Biochemist: This site mixes leucines and an isoleucine, which favor burial, with asparagines and charged groups that need polar partners once water is displaced. How can a nanobody satisfy both? The target is a DUF2789 domain-containing protein from Gammaproteobacteria.

Its sequence is: MDRSNHTLACLFSQLGLDNKDTYINDFINKNKGIPADIHLANAGIWNQSQAEFLTQAIAEDSDWAEVVDSLDNLLR

The starting nanobody is: QVQLQESGGGLVQAGGSLRLSCAASGTFSSILEEGWYRQAPGKERELVASIILGEFTNYADSVKGRFTISRDNAKNTVYLQMNSLKPEDTAVYYCAVFVLPSPRSRRGEWYWGQGTQVTVSS

Structure prediction before any mutation:
């Protein structure tokens, strides 16, 4: 999958979140520690629409899947 | 497999500067996070500075304004410029990278250097 148009900042915007570098950094650092046996979308830090988007992005191998995997790894 | 080679440590007077380098070699598909950690005697290893996805920098509060992390993409080398050094910065400094080993991997793996001693005398 090509990552050229789907950055982490774009993902945050797609999730309805602030996409400034400081916000993204703070979000990652604040939310690190998702247990290995909990799926990203079930981590309890997302609203329903966010969780559905993340689930679908991974399950359907969408254009977002690569950046979602990166975020997933960074939050563990 | 990734191998990390640190350099640049040593003994320096308080107020001085050192520049640490970490050259990465081997094969991997992408770097998720890379940075520097340190461990002083009797203390837990702590984050000093990191770069997430080559874009987002983080610093421990104790080093903000004094240390700068950077990378050279062409050389796969990460640097830590340490200015205004204090005796409390004395520690073994470890380079670390969090990488996806191949395009088919969905789980990142951490790789660590052997560490380089930094000693700041008063």
């Amino acid at each position: 999958m090509d990552r050229s148009n789907h950055t982490l900042a774009c993902l945050f915007s797609q999730l309805g979140l602030d996409n400034k570098d400081t916000y993204i950094n703070d979000f990652i650092n604040k939310n690190k520690g998702i247990p290995a046996d909990i799926h990203l979308a079930n981590a309890g830090i997302w609203n329903q629409s966010q969780a559905e988007f993340l689930t679908q992005a991974i399950a359907e191998d969408s254009d977002w899947a690569e950046v979602v995997d990166s975020l997933d790894n960074l939050l563990r | 497999q990734v191998q990390l080679q640190e350099s640049g440590g040593g003994l320096v007077q308080a107020g001085g500067s050192l520049r640490l380098s970490c050259a990465a070699s081997g094969t991997f598909s992408s770097i998720l996070e890379e940075g520097w950690y340190r461990q002083a005697p009797g203390k837990e290893r702590e984050l000093v500075a990191s770069i997430i996805l080559g874009e987002f920098t983080n610093y421990a509060d104790s080093v903000k304004g004094r240390f700068t992390i950077s990378r050279d993409n062409a050389k796969n080398t990460v640097y830590l410029q340490m200015n205004s050094l204090k005796p409390e910065d004395t520690a073994v400094y470890y380079c670390a990278v969090f990488v996806l080993p191949s395009p088919r991997s969905r789980r990142g793996e951490w790789y660590w250097g052997q560490g380089t001693q930094v000693t700041v005398s008063s």

Structural biologist: The structures and binding outcomes we discuss are all computed, and none is measured. Numbering runs sequentially along each chain, without an antibody scheme. The site is mostly helical. The binder's CDR2 loop covers target Leu8, Ile24, Ile28 and Leu74, while CDR1 and CDR3 meet around target Asn73. Each mutant is made from the running best and compared with it.

Biochemist: What happens with E33M and F98R in the binder?

Structural biologist: Glu33 in CDR1 forms a salt bridge with target Lys32, and Phe98 in CDR3 rests against target Asn73. The mutant is predicted to bind more weakly, so the starting design stays. No reliable pose emerges, but losing the charge pair is a plausible cost.

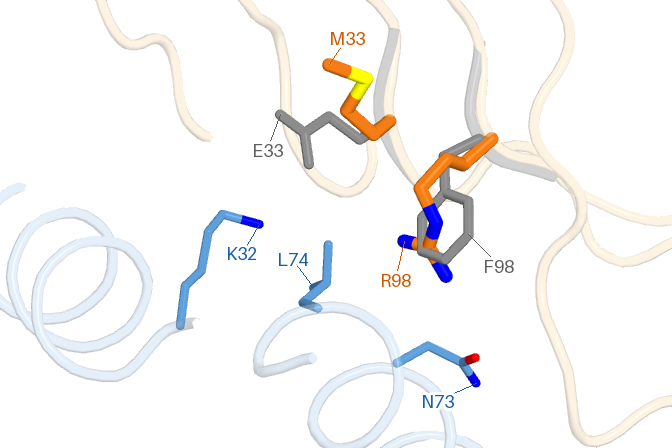
F98R and E33M are overlaid on the earlier pose near target Lys32 and Asn73, with old side chains gray, new ones orange and target residues blue. Only one of the repeated predictions is pictured each time, with dashes for its possible hydrogen bonds; the discussion ignores those that don't recur across predictions.

Biochemist: And I52Y with F56S, both in CDR2?

Structural biologist: Ile52 touches target Ile28 and Leu74, while Phe56 lies across target Leu8, Asp21, Ile24 and Asn25. This pair scores below the running best, with its placement uncertain. Serine probably cannot cover what the ring covers, though the replacements are not separated.

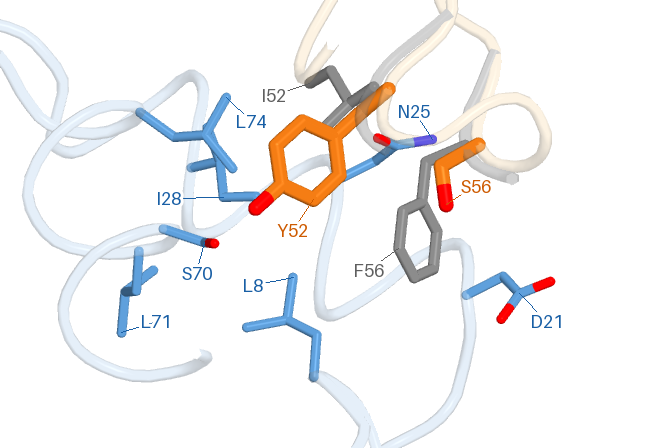
I52Y and F56S are overlaid on the earlier pose near target Leu8, Asp21, Ile28 and Leu74.

Biochemist: What about L32I and N58T?

Structural biologist: Binder Leu32 in CDR1 sits against target Ser70 and Asn73, and Asn58 in CDR2 hydrogen-bonds to target Asn25 and Asn29. The modelled interaction gets weaker. The new contacts are unresolved, but both new side chains branch near the backbone and may fit differently.

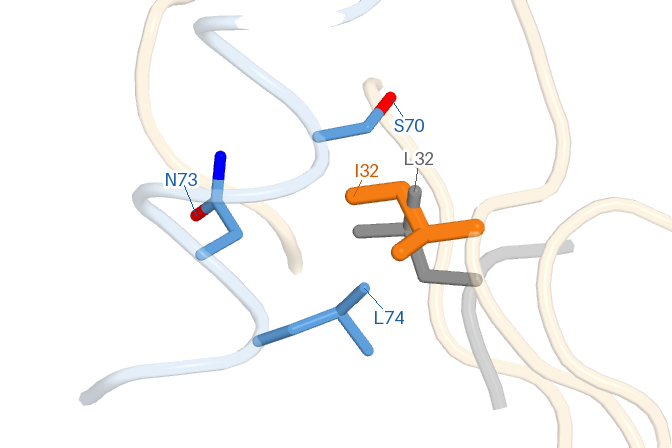
L32I is shown with target Ser70, Asn73 and Leu74.

Biochemist: How do S30T and I52V fare?

Structural biologist: Ser30 in CDR1 has no lasting target contact, and Ile52 meets target Ile28 and Leu74. Predicted binding is about unchanged, and neither replacement is kept. Thr30 also lacks a steady partner, while the shorter Val52 retains only Leu74. Binder Arg107 gains a salt bridge to target Asp72, perhaps offsetting the lost packing.

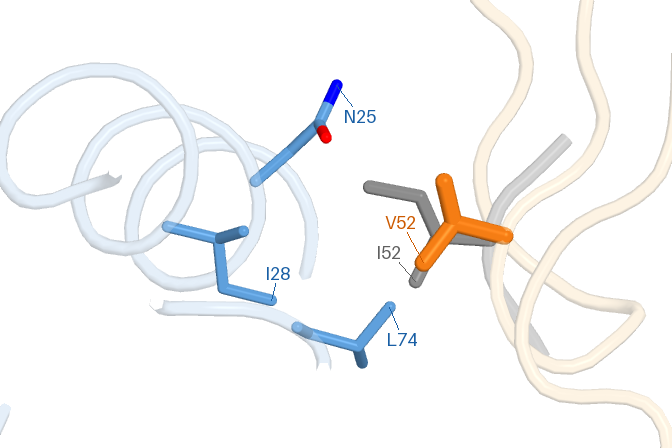
I52V is shown with target Asn25, Ile28 and Leu74.

Biochemist: Suppose I52V comes with T57N instead?

Structural biologist: Alongside Ile52 and its nonpolar contacts, this alters Thr57 in CDR2, which has a backbone hydrogen bond with target Asn25. The mutant scores about level with the running best, which stands. Val52 again touches only target Leu74, and Asn57 merely grazes Asn25. Modest changes at these positions seem tolerated.

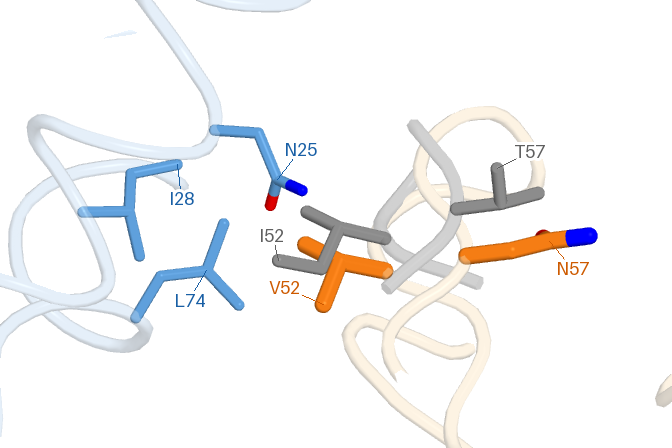
I52V and T57N are shown with target Asn25, Ile28 and Leu74.

Biochemist: What do E33D and L100Y do?

Structural biologist: Glu33 pairs with target Lys32, and Leu100 in CDR3 only brushes target Asn73. Together the replacements are expected to reduce affinity. Without a dependable pose, I can only suggest that aspartate keeps the charge but lacks the reach, or that tyrosine crowds its neighbors.

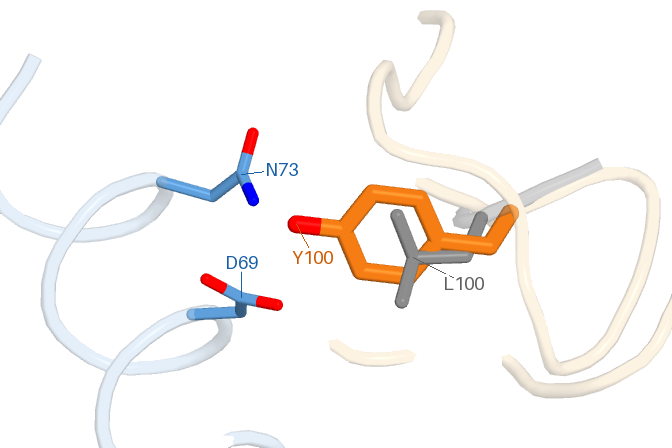
L100Y is overlaid on the earlier pose near target Asp69 and Asn73.

Biochemist: And R107Y with G108P, in CDR3?

Structural biologist: Arg107 lightly touches target Ala36 and Asn73, while Gly108 makes a backbone hydrogen bond to Asn73. This mutant scores below the running best. Its geometry is unclear, but proline restricts the backbone and has no amide hydrogen, which could disturb that bond.

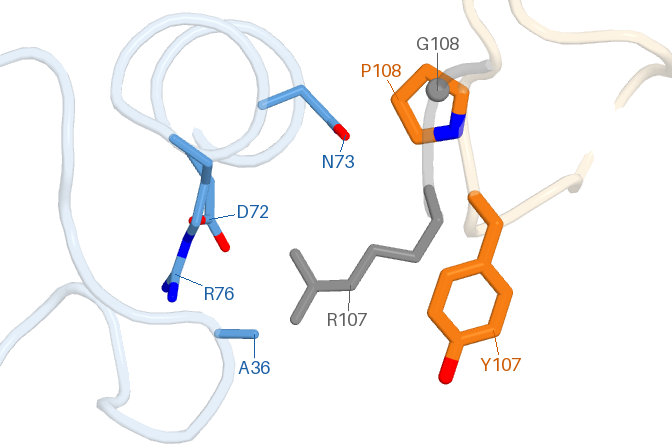
R107Y and G108P are overlaid on the earlier pose near target Ala36, Asp72, Asn73 and Arg76.

Biochemist: How about E33L and G108D?

Structural biologist: Glu33 supplies the salt bridge to target Lys32, and Gly108 the backbone bond to target Asn73. Weaker binding is predicted, with no settled arrangement. Leucine cannot pair with lysine, and aspartate may intrude where glycine needs no room.

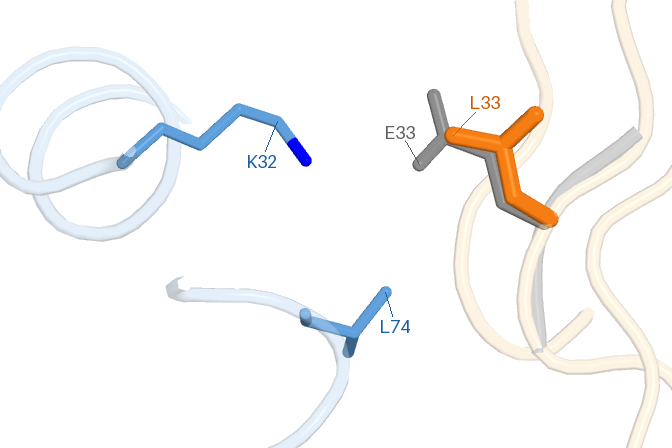
E33L is overlaid on the earlier pose near target Lys32 and Leu74.

Biochemist: What comes of N58H with R106V?

Structural biologist: Asn58 bonds to target Asn25 and Asn29. Arg106 in CDR3 has a salt bridge to target Asp69 and a backbone bond to target Asn73. The modelled interaction weakens, and the new side chains cannot be placed reliably. Valine gives up the charge and histidine changes the bonding geometry, so either might contribute.

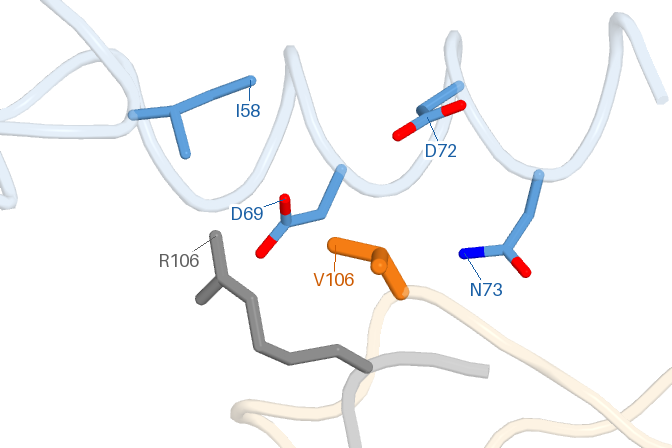
R106V is overlaid on the earlier pose near target Ile58, Asp69, Asp72 and Asn73.

Biochemist: And I52Y with G108L?

Structural biologist: Ile52 lies against target Ile28 and Leu74, and Gly108 bonds to target Asn73. This mutant also scores below the starting design and lacks a trustworthy pose. Every pair replacing Gly108 has lost ground, suggesting that glycine suits this spot, although it never changes alone.

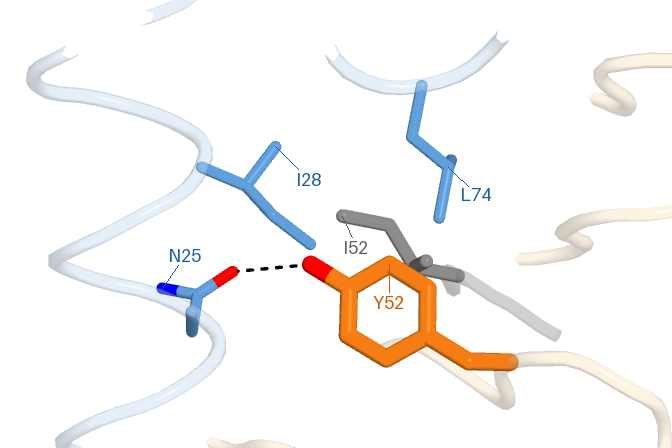
I52Y is shown with target Asn25, Ile28 and Leu74.

Biochemist: And I52Y with F98N?

Structural biologist: Ile52 has those same contacts, and Phe98 leans on target Asn73. The mutant is predicted to bind more tightly and becomes the running best. Tyr52 keeps target Ile28 and Leu74 and adds a hydrogen bond to target Asn29, while Asn98 hardly reaches Asn73. Binder Leu53 and Arg106 gain packing against target Ser70 and Ile58, respectively. A ring with a hydroxyl plausibly suits this mixed surface, but Tyr52 also appears in losing pairs, so its partner replacement seems to matter.

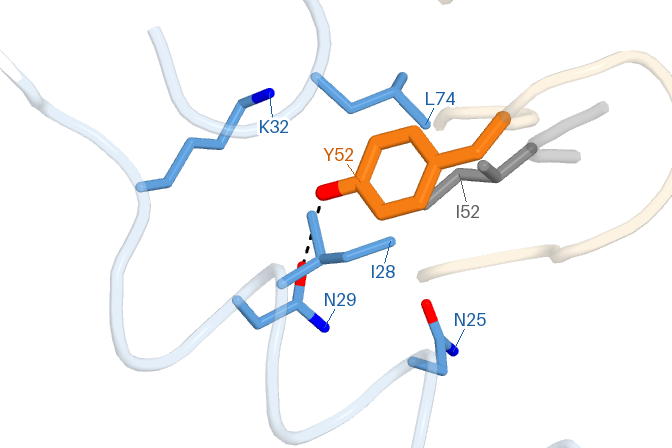
I52Y is shown with target Ile28, Asn29, Lys32 and Leu74.

Biochemist: From there, what about L53T and T57A?

Structural biologist: Leu53 in CDR2 nestles against target Leu8, Ser70 and Leu74, and Thr57 has its backbone bond with target Asn25. The mutant scores far below the running best and is dropped. No clear pose is available, but I suspect that small, polar threonine covers the target leucines poorly. Ala57 may contribute too.

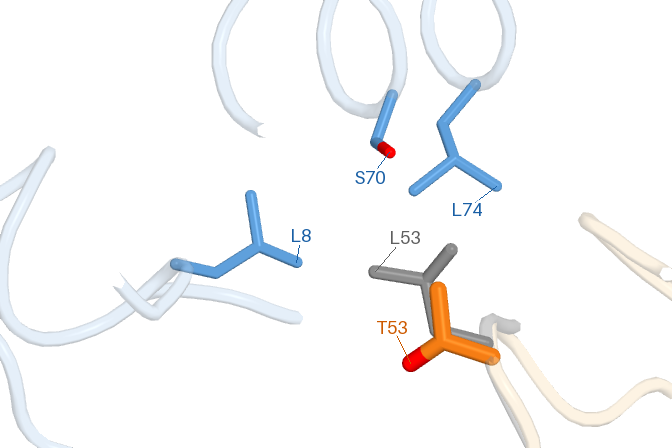
L53T is shown with target Leu8, Ser70 and Leu74.

Biochemist: How do F56Y and N58G fare?

Structural biologist: Phe56 now covers target Leu8, Asp21 and Ile24, and Asn58 bonds to target Asn25 and Asn29. The modelled interaction gets stronger, and both replacements carry forward. Tyr56 keeps that packing, touches target Ala9, hydrogen-bonds to its backbone, and makes a backbone bond to Asn25. Gly58 scarcely meets Asn25, but binder Ser50 now bonds to it. Binder Thr57 loses its bond there, and Arg106 leaves target Ile58. The added hydroxyl probably anchors the ring, while glycine may let Ser50 approach.

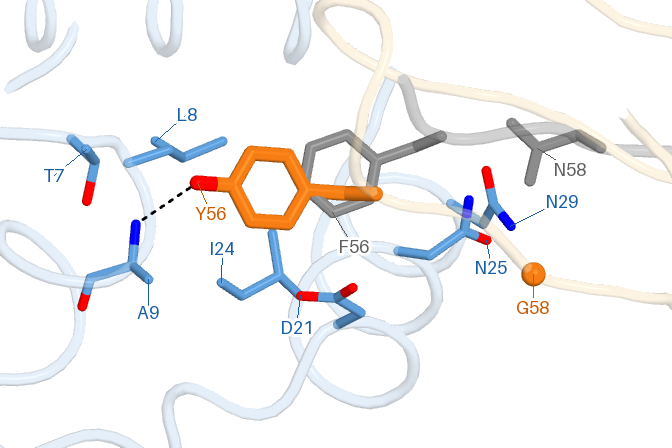
F56Y and N58G are shown with target Leu8, Ala9, Asp21, Asn25 and Asn29.

Biochemist: What happens with Y52I and G58N?

Structural biologist: Tyr52 now touches target Asn25, Ile28, Asn29, Lys32 and Leu74, with a hydrogen bond to Asn29, while Gly58 skims Asn25. Restoring the original residues is expected to reduce affinity greatly, so the running best stands. Ile52 holds only Ile28 and Leu74. Asn58 and Thr57 recover their bonds, and binder Leu32 and Arg106 gain packing, but Ser50 loses Asn25 and Leu53 loses target Ser70. Perhaps the arrangement using Ser50 is worth more than the bonds regained.

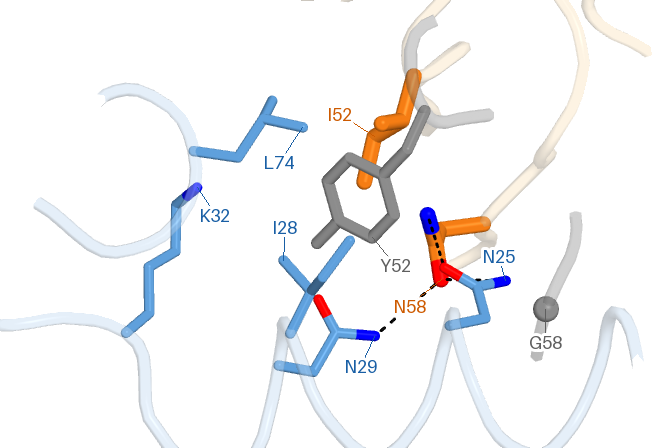
Y52I and G58N are shown with target Asn25, Ile28, Asn29 and Leu74.

Biochemist: And Y52I with S30K?

Structural biologist: Tyr52 has the broad contacts just described, and Ser30 still has no steady partner. This mutant scores above the running best and takes its place. Lys30 hydrogen-bonds to target Ser70, probably thanks to its length, and Ile52 touches target Asn25, Ile28 and Leu74. Binder Leu32 gains Ser70, framework Leu47 meets target Asn29, and binder Glu55 no longer sits near the like-charged target Asp21. Neither replacement earns sole credit, but Ile52 appears acceptable here, which casts suspicion on Asn58 in the preceding mutant.

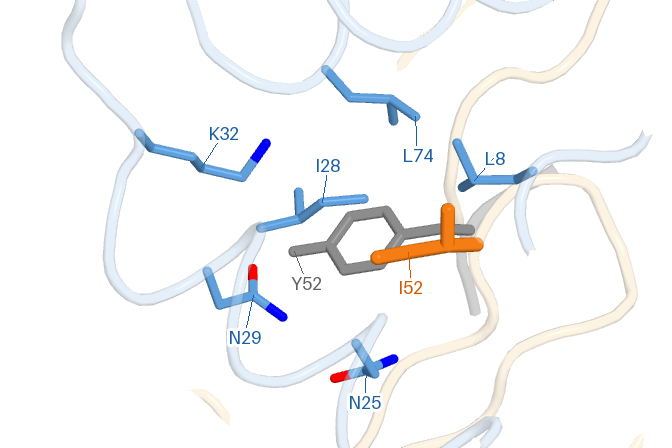
Y52I is shown with target Leu8, Asn25, Ile28, Asn29 and Leu74.

Biochemist: What about L32S and L53I?

Structural biologist: Binder Leu32 contacts target Ser70 and Asn73, and Leu53 spans target Leu8, Ser70 and Leu74. The mutant is predicted to bind more weakly and is not kept. Ser32 hydrogen-bonds to Asn73, while Ile53 retains only Leu74. Binder Arg106 gains a salt bridge to target Asp69 but loses its backbone bond to Asn73, and Lys30 loses its bond to Ser70. The new polar contacts apparently cannot repay the lost packing and bonds.

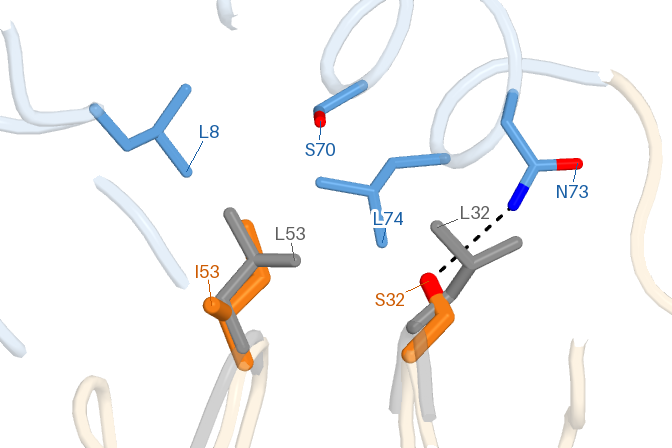
L53I and L32S are shown with target Leu8, Ser70, Asn73 and Leu74.

Biochemist: Which design comes out best overall?

Structural biologist: The one carrying S30K, F56Y, N58G and F98N, with position 52 back at isoleucine. It scores far above the start, and its interface is modelled with confidence.

Its sequence is: QVQLQESGGGLVQAGGSLRLSCAASGTFSKILEEGWYRQAPGKERELVASIILGEYTGYADSVKGRFTISRDNAKNTVYLQMNSLKPEDTAVYYCAVNVLPSPRSRRGEWYWGQGTQVTVSS

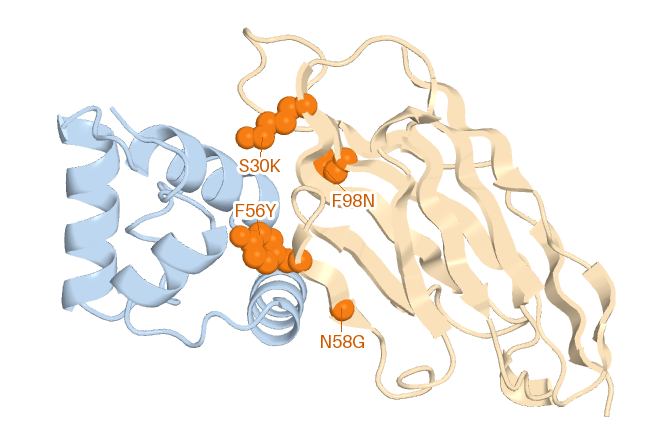
The whole final complex shows the target in pale blue and the binder in pale orange, with side chains that differ from the start as orange spheres.

Biochemist: So what does this target want from a binder?

Structural biologist: The predictions favor a nonpolar CDR2 center: leucine at 53 over target Leu8 and Leu74, and isoleucine or, depending on context, tyrosine at 52 against target Ile28. Tyrosine at 56 combines ring packing with hydrogen bonds to the backbone of target Leu8 and Ala9. Glycine at 58 may make room for binder Ser50 to engage target Asn25.

Around that center, they favor binder Glu33 opposite target Lys32, binder Lys30 and Leu32 at target Ser70, and backbone bonds from Arg106 and Gly108 to target Asn73. Position 98 need not be aromatic. Because the replacements come in pairs, individual preferences remain inferences. Still, the predictions argue against small polar residues at binder positions 32, 53 and 56, against shortening or neutralizing Glu33, and against adding a side chain at 108.